Student: How does the starting minibinder sit on its target, spore coat protein Y?

Target: MSCNCNEDHHHHDCDFNCVSNVVRFIHELQECATTTCGSGCEVPFLGAHNTASVANTRPFILYTKAGTPFEAFAPSSSLTSCQSPIFRVESIDDDDCAVLRVLTVVLGDGTSVPPGDDPICTFLAVPNARLVSTSSCITVDLSCFCAIQCLRDVSI

Starting binder: SRRFIERGLHFLRMVTRNGLSDQIVDLGQTFARQSIGLSRAEARQTSSRRERRRFLRRARRFERLLAALERKDQAAVDRIMDEIEAGL

The two are predicted to dock like this:
Amino acid sequence: MSCNCNEDHHHHDCDFNCVSNVVRFIHELQECATTTCGSGCEVPFLGAHNTASVANTRPFILYTKAGTPFEAFAPSSSLTSCQSPIFRVESIDDDDCAVLRVLTVVLGDGTSVPPGDDPICTFLAVPNARLVSTSSCITVDLSCFCAIQCLRDVSI
Amino acid sequence: SRRFIERGLHFLRMVTRNGLSDQIVDLGQTFARQSIGLSRAEARQTSSRRERRRFLRRARRFERLLAALERKDQAAVDRIMDEIEAGL
């Protein structure tokens, strides 16, 4: 389905965007983790969490209305594969313009995902695979995406 | 932290209005765990016995919210969110 708010019967309903709402919620939770909620936010009072690893990022993949992951360029050791669909939201304004940081996948030991293996499938299937933040950011209009897929929380 | 909880409840209502998928449950539980931590920290920092009890009660309501989200019990989630908001 398209993200064309102008074709909706109720044009004010453009503020009701499920992708945008999920990204905004993620952003609120990330801000709490980095400012006041550090390690304390992950330790419930009852049933205490004995090994608190403080996750500060809920990474996600956005899907275009063609049904494919939206990808952005990031630094890579490969000259033929330098795109990633995995993002961290860094900021978002009232108009659904968001700044996203590109994240890349590495193996648990920090080495590159082997050629021939899909980085996304590796991250999903290999529990100790990690995400690395890059200096690459991209500004997007969240209203133009049809789906968001959250990934497991990480520390960056 | 009251502002964080108010905003988080707003977004949790928005994202849960059409059901409780695993992704949404996990997101809501993350919010609840953060809110438990904040409420317990506030309880430790206040010298007021009344305020300490209020913050601890809020933390217990968020613990109930965690459980309701785990069960995907929409009615319980909605009811507990209302209880938390009313106690702010």

Tutor: All structures and binding effects here are predictions, with no binder made or tested. Two binder helices cover the target helix bearing F25 and L29. Around that hydrophobic patch, binder R7 and D26 form salt bridges with target E28 and R58, respectively.

Student: Binder L38, in helix 2, rests against target C32, T36 and C37. Should I expect L38->Q to boost binding?

Tutor: No, expect a decline. Glutamine only grazes target C32, and binder Q34 loses a hydrogen bond. These losses apparently outweigh a new salt bridge between binder R44 and target E42.

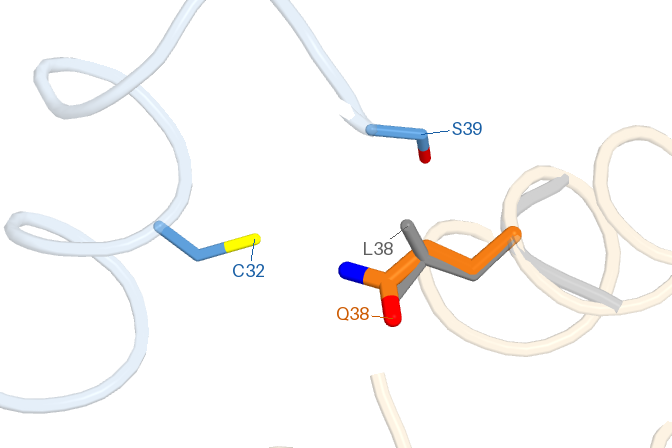
L38->Q near target C32 and S39, with the old side chain gray, the new orange and target residues blue. These views use one predicted model apiece and draw its polar contacts as dashes; only those that persist from model to model count as bonds in the text.

Student: Binder E63, in helix 3, has no lasting target contact. Does L38->M + E63->M strengthen the binder's hold?

Tutor: No, predicted binding gets weaker. No reliable pose emerges, and neither substitution can be blamed alone.

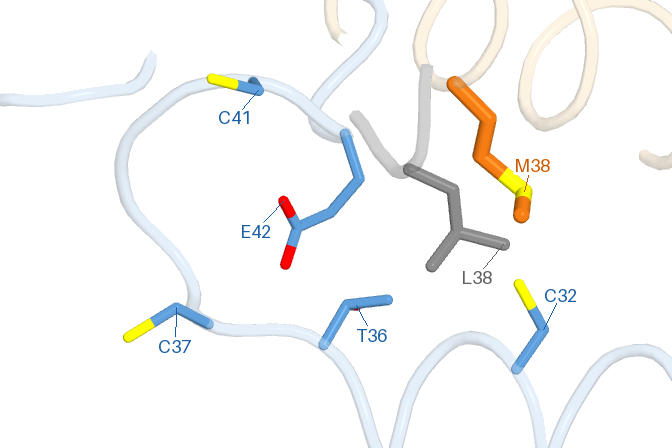
L38->M near target C32, T36 and C37.

Student: Binder L27 lies against target F25 and L29. Does L27->Q undermine what the baseline does well?

Tutor: Yes, severely, in the prediction. The binder's placement becomes uncertain, probably because burying a polar amide in this hydrophobic patch is costly.

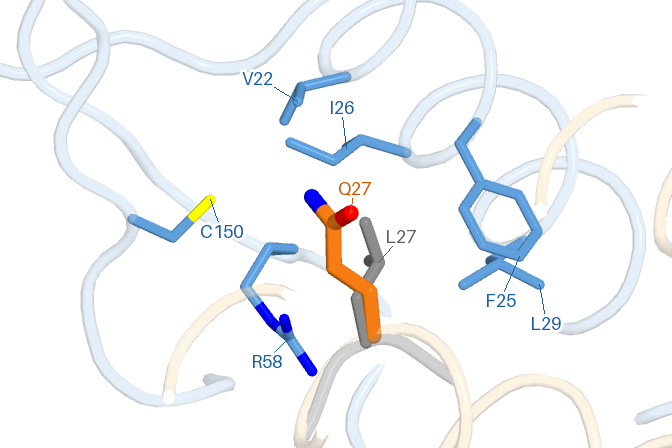
L27->Q overlaid on the earlier pose, near target F25 and L29.

Student: Back at the binder's noncontacting E63, is the E63->D design stronger or weaker than the baseline?

Tutor: Neither; predicted binding is equivalent. The pose shifts, but aspartate also finds no steady partner. The starting design remains the baseline.

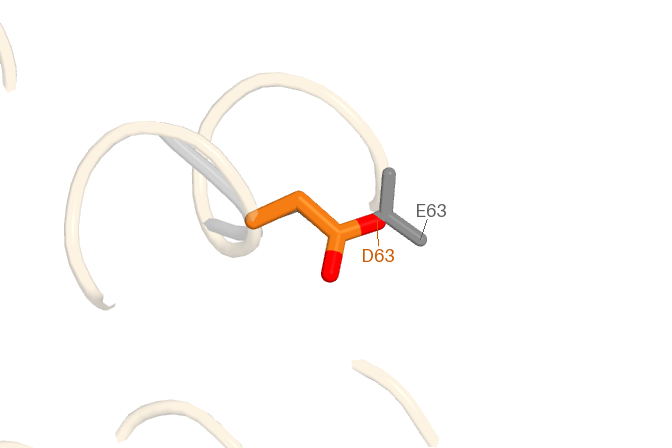
E63->D, with no target residue nearby.

Student: Binder Q34 touches target L29 and C32, hydrogen-bonding to the L29 backbone. Does binding survive Q34->D intact?

Tutor: No, it is predicted to weaken sharply, with no dependable pose. Aspartate cannot donate that hydrogen bond and probably puts charge against a nonpolar surface.

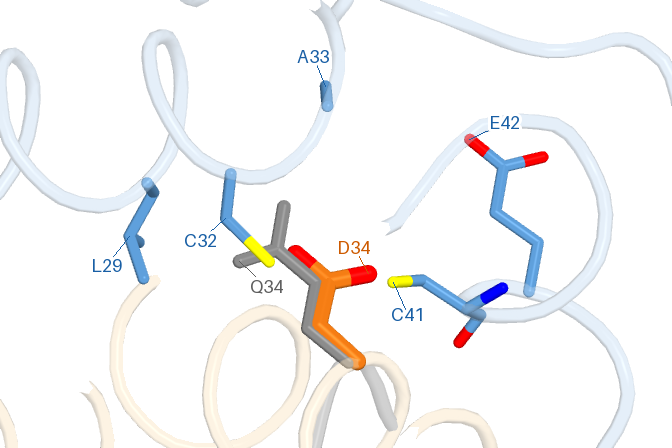
Q34->D overlaid on the earlier pose, near target L29 and C32.

Student: Binder V15, in helix 1, nestles among target N21, V22 and F25. Should I expect a boost from V15->K?

Tutor: No, expect a steep decline. The docking is unresolved; a long, charged lysine likely fits poorly in this snug site.

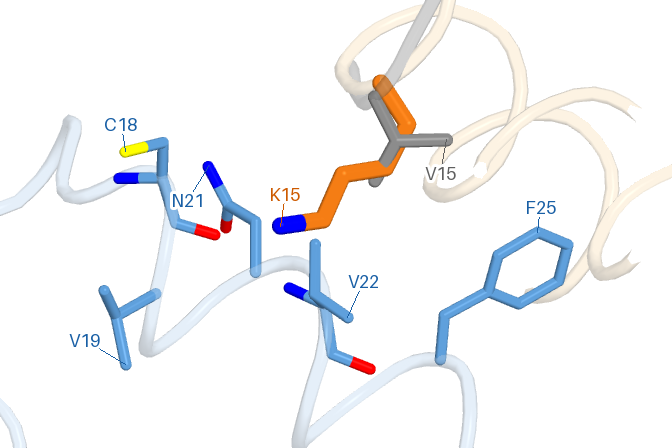
V15->K overlaid on the earlier pose, near target N21, V22 and F25.

Student: Binder R17 leans on target F16. Does R17->L strengthen the hold?

Tutor: Yes, it strengthens predicted binding, and this design becomes the baseline. Leucine touches the same ring. A nonpolar partner may suit it in this design, though the contacts alone don't explain the gain.

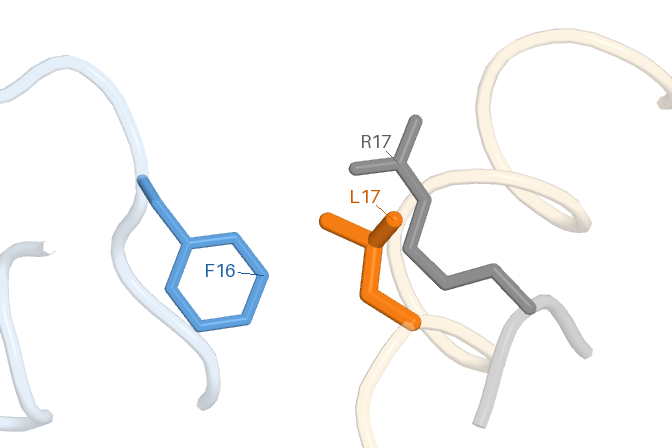
R17->L beside target F16.

Student: Binder T16 makes no persistent target contact. Does T16->I undermine the baseline?

Tutor: No, it is expected to keep pace. Binder F4 picks up target E28, but isoleucine itself stays unengaged, which may be why little changes. The baseline keeps threonine.

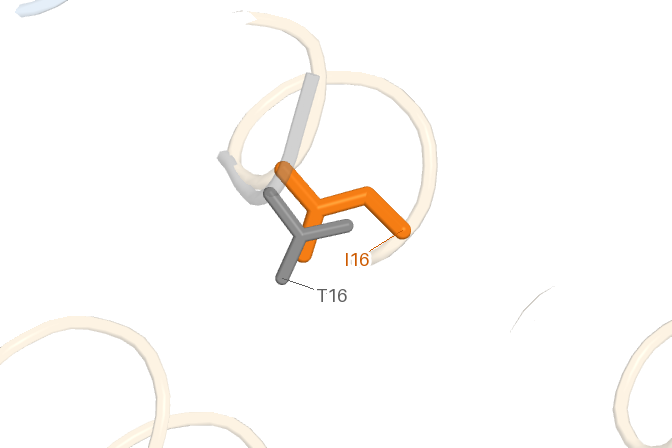
T16->I, with no target residue nearby.

Student: Binder Q23 touches target C150, on a strand, and hydrogen-bonds to its backbone. Is Q23->L a stronger binder or a weaker one?

Tutor: A far weaker one, as modelled, with no trustworthy pose. Leucine's side chain cannot hydrogen-bond, suggesting that this link helps position the binder.

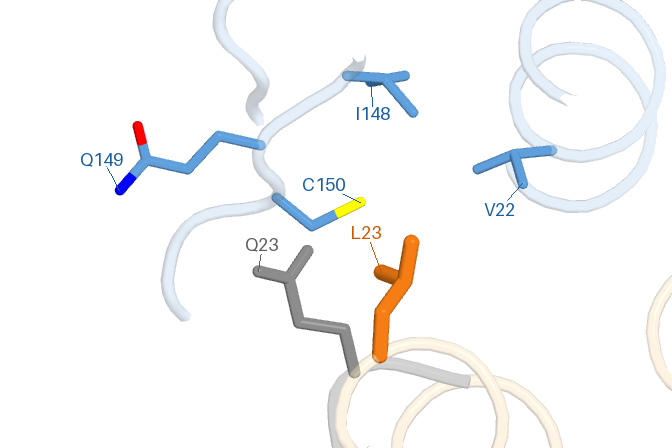
Q23->L near target I148, Q149 and C150.

Student: Binder F11 spans target R24, F25 and E28. Does binding survive F11->N intact?

Tutor: Yes, and it is predicted to improve, making this the baseline. Asparagine touches only target F25, while binder F4 gains target E28. A small polar residue may better suit this charged rim.

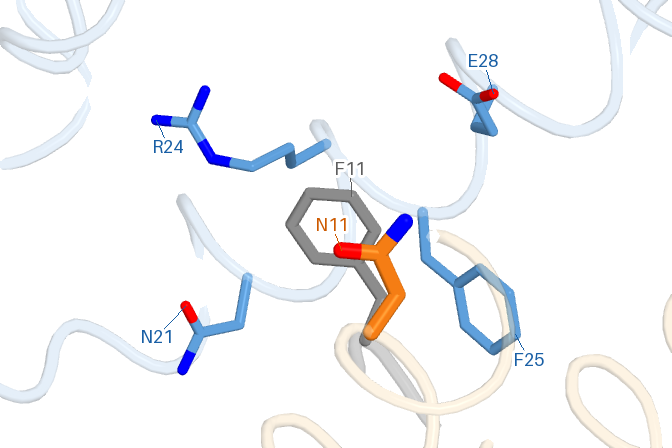
F11->N near target R24, F25 and E28.

Student: Binder N11 now touches target F25, and binder Q34 still engages target L29 and C32. Should I expect N11->F + Q34->V to boost binding?

Tutor: No, expect a decline. Phenylalanine regains its old contacts, and binder F4 loses target E28. Valine keeps only target C32, without the backbone hydrogen bond. Either substitution could contribute.

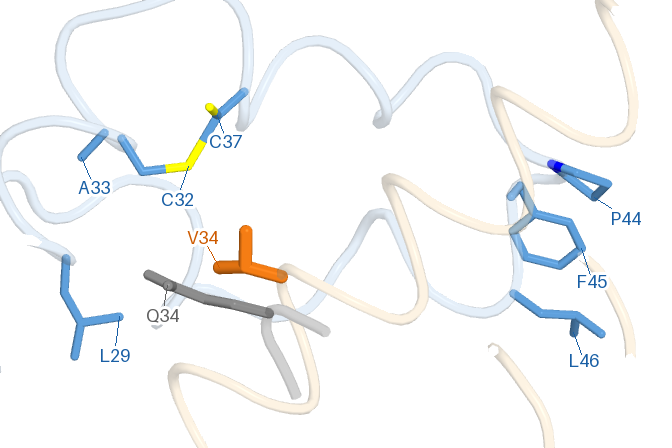
Q34->V near target L29, C32 and A33.

Student: Binder L17 sits against target F16. Does reverting with L17->R strengthen the hold?

Tutor: No, predicted binding stays roughly where it was. Arginine touches the same ring, so leucine's earlier advantage seems to depend on the surrounding sequence. The baseline retains leucine.

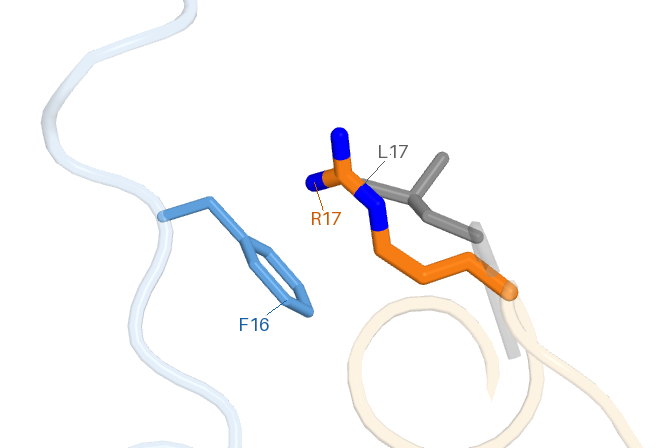
L17->R beside target F16.

Student: Does N11->I, at the binder's contact with target F25, undermine the baseline?

Tutor: Yes, the predicted loss is large. Isoleucine reaches target R24, F25 and E28, but binder F4 loses target E28 and L29, and binder M14 loses target N21. Hydrophobic bulk here may unseat the rest of the helix.

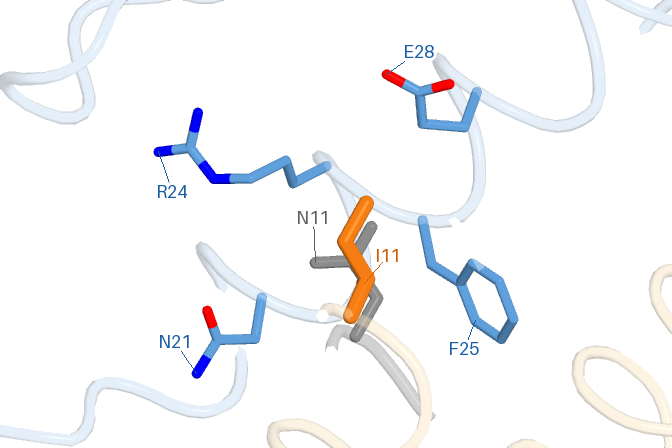
N11->I near target N21, R24, F25 and E28.

Student: Binder R7 forms the salt bridge with target E28. Which describes R7->M, stronger than the baseline or weaker?

Tutor: Much weaker, by prediction, and its position on the target is unclear. Neutral methionine cannot preserve the charge pair, which probably anchors helix 1.

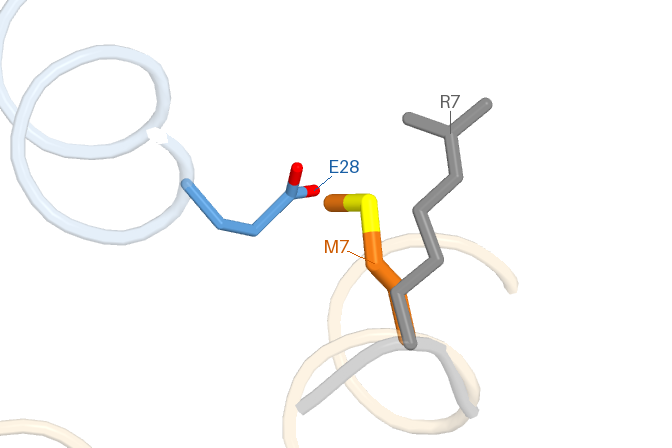
R7->M overlaid on the earlier pose, beside target E28.

Student: Binder Q34 engages target L29 and C32, and binder R44 touches target E42. Does binding survive Q34->M + R44->D intact?

Tutor: Yes, and computed binding improves, so both enter the baseline. Methionine gives up the hydrogen bond but covers target L29, C32 and A33, while aspartate makes no steady contact. Better nonpolar packing is plausible, but neither substitution is assessed alone.

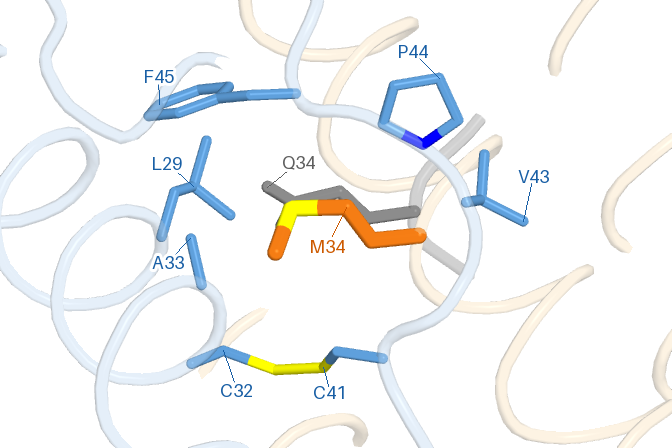
Q34->M near target L29, C32 and A33.

Student: Binder L12 meets target F25. Should I expect L12->V to boost binding?

Tutor: No, expect essentially no change. Valine still reaches the ring, so the smaller hydrophobic side chain seems sufficient. Leucine stays in the baseline.

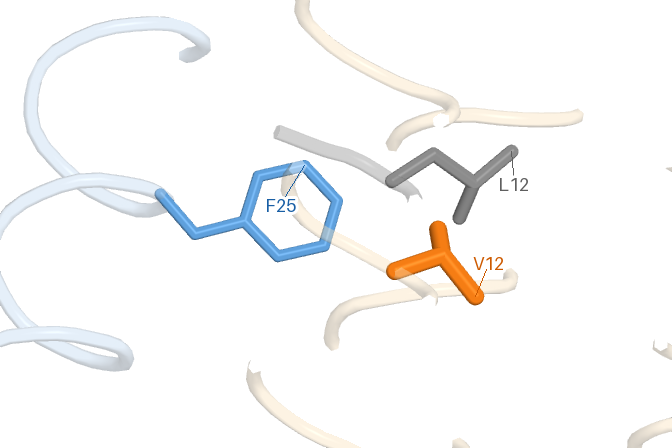
L12->V beside target F25.

Student: Binder G8 just brushes target F25. Does G8->W strengthen the hold?

Tutor: No, predicted binding gets far weaker, without a convincing pose. Tryptophan probably finds no room where the helices approach so closely.

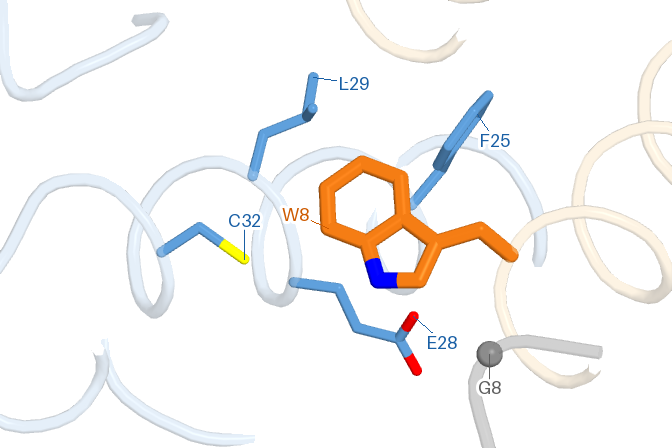
G8->W near target F25, E28, L29 and C32.

Student: Binder L38 now only skims target C32 and C41. Does L38->Q undermine this baseline?

Tutor: No, it keeps pace in the prediction, though it isn't carried forward. Glutamine rests on target C37. Leucine is less engaged than in the starting design, so there is probably less to lose.

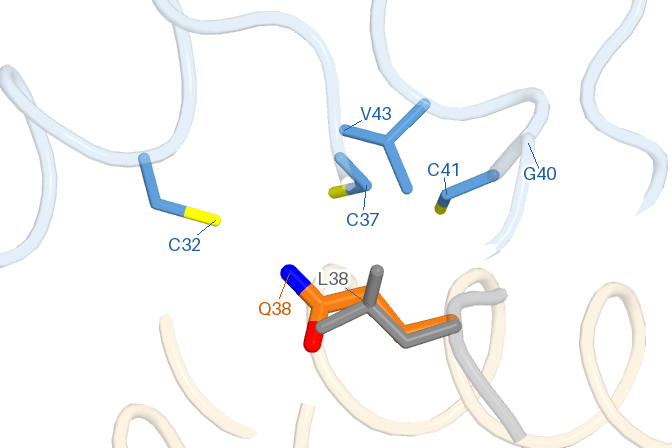
L38->Q near target C32, C37 and C41.

Student: Which design is best overall?

Tutor: The one carrying F11->N + R17->L + Q34->M + R44->D. It is predicted to bind far better than the start, with a confidently modelled interface.

Its sequence: SRRFIERGLHNLRMVTLNGLSDQIVDLGQTFARMSIGLSRAEADQTSSRRERRRFLRRARRFERLLAALERKDQAAVDRIMDEIEAGL

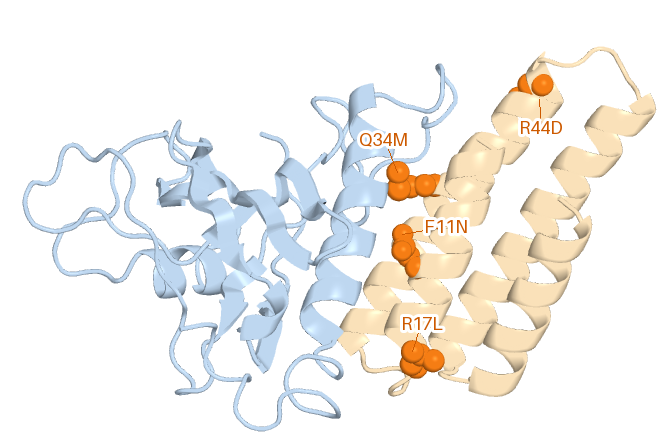
The final complex, with the target pale blue, the binder pale orange and substituted side chains as orange spheres.

Student: What does this target want from a binder?

Tutor: The predictions favor hydrophobic cover over target F25 and L29, supplied by binder F4, L12, V15, L27 and F31, with valine also acceptable at 12. Polar links surround that core: binder R7 to target E28, binder D26 and T30 to target R58, and binder Q23 to the target's C150 backbone.

On the binder, they favor small, polar asparagine at 11 over phenylalanine or isoleucine, although those touch more of the target. Methionine suits 34, at least alongside D44, while leucine's advantage at 17 and 38 depends on context. They disfavor polarity or charge at 15 and 27, aspartate at 34, bulk at 8, and nonpolar replacements for R7 or Q23.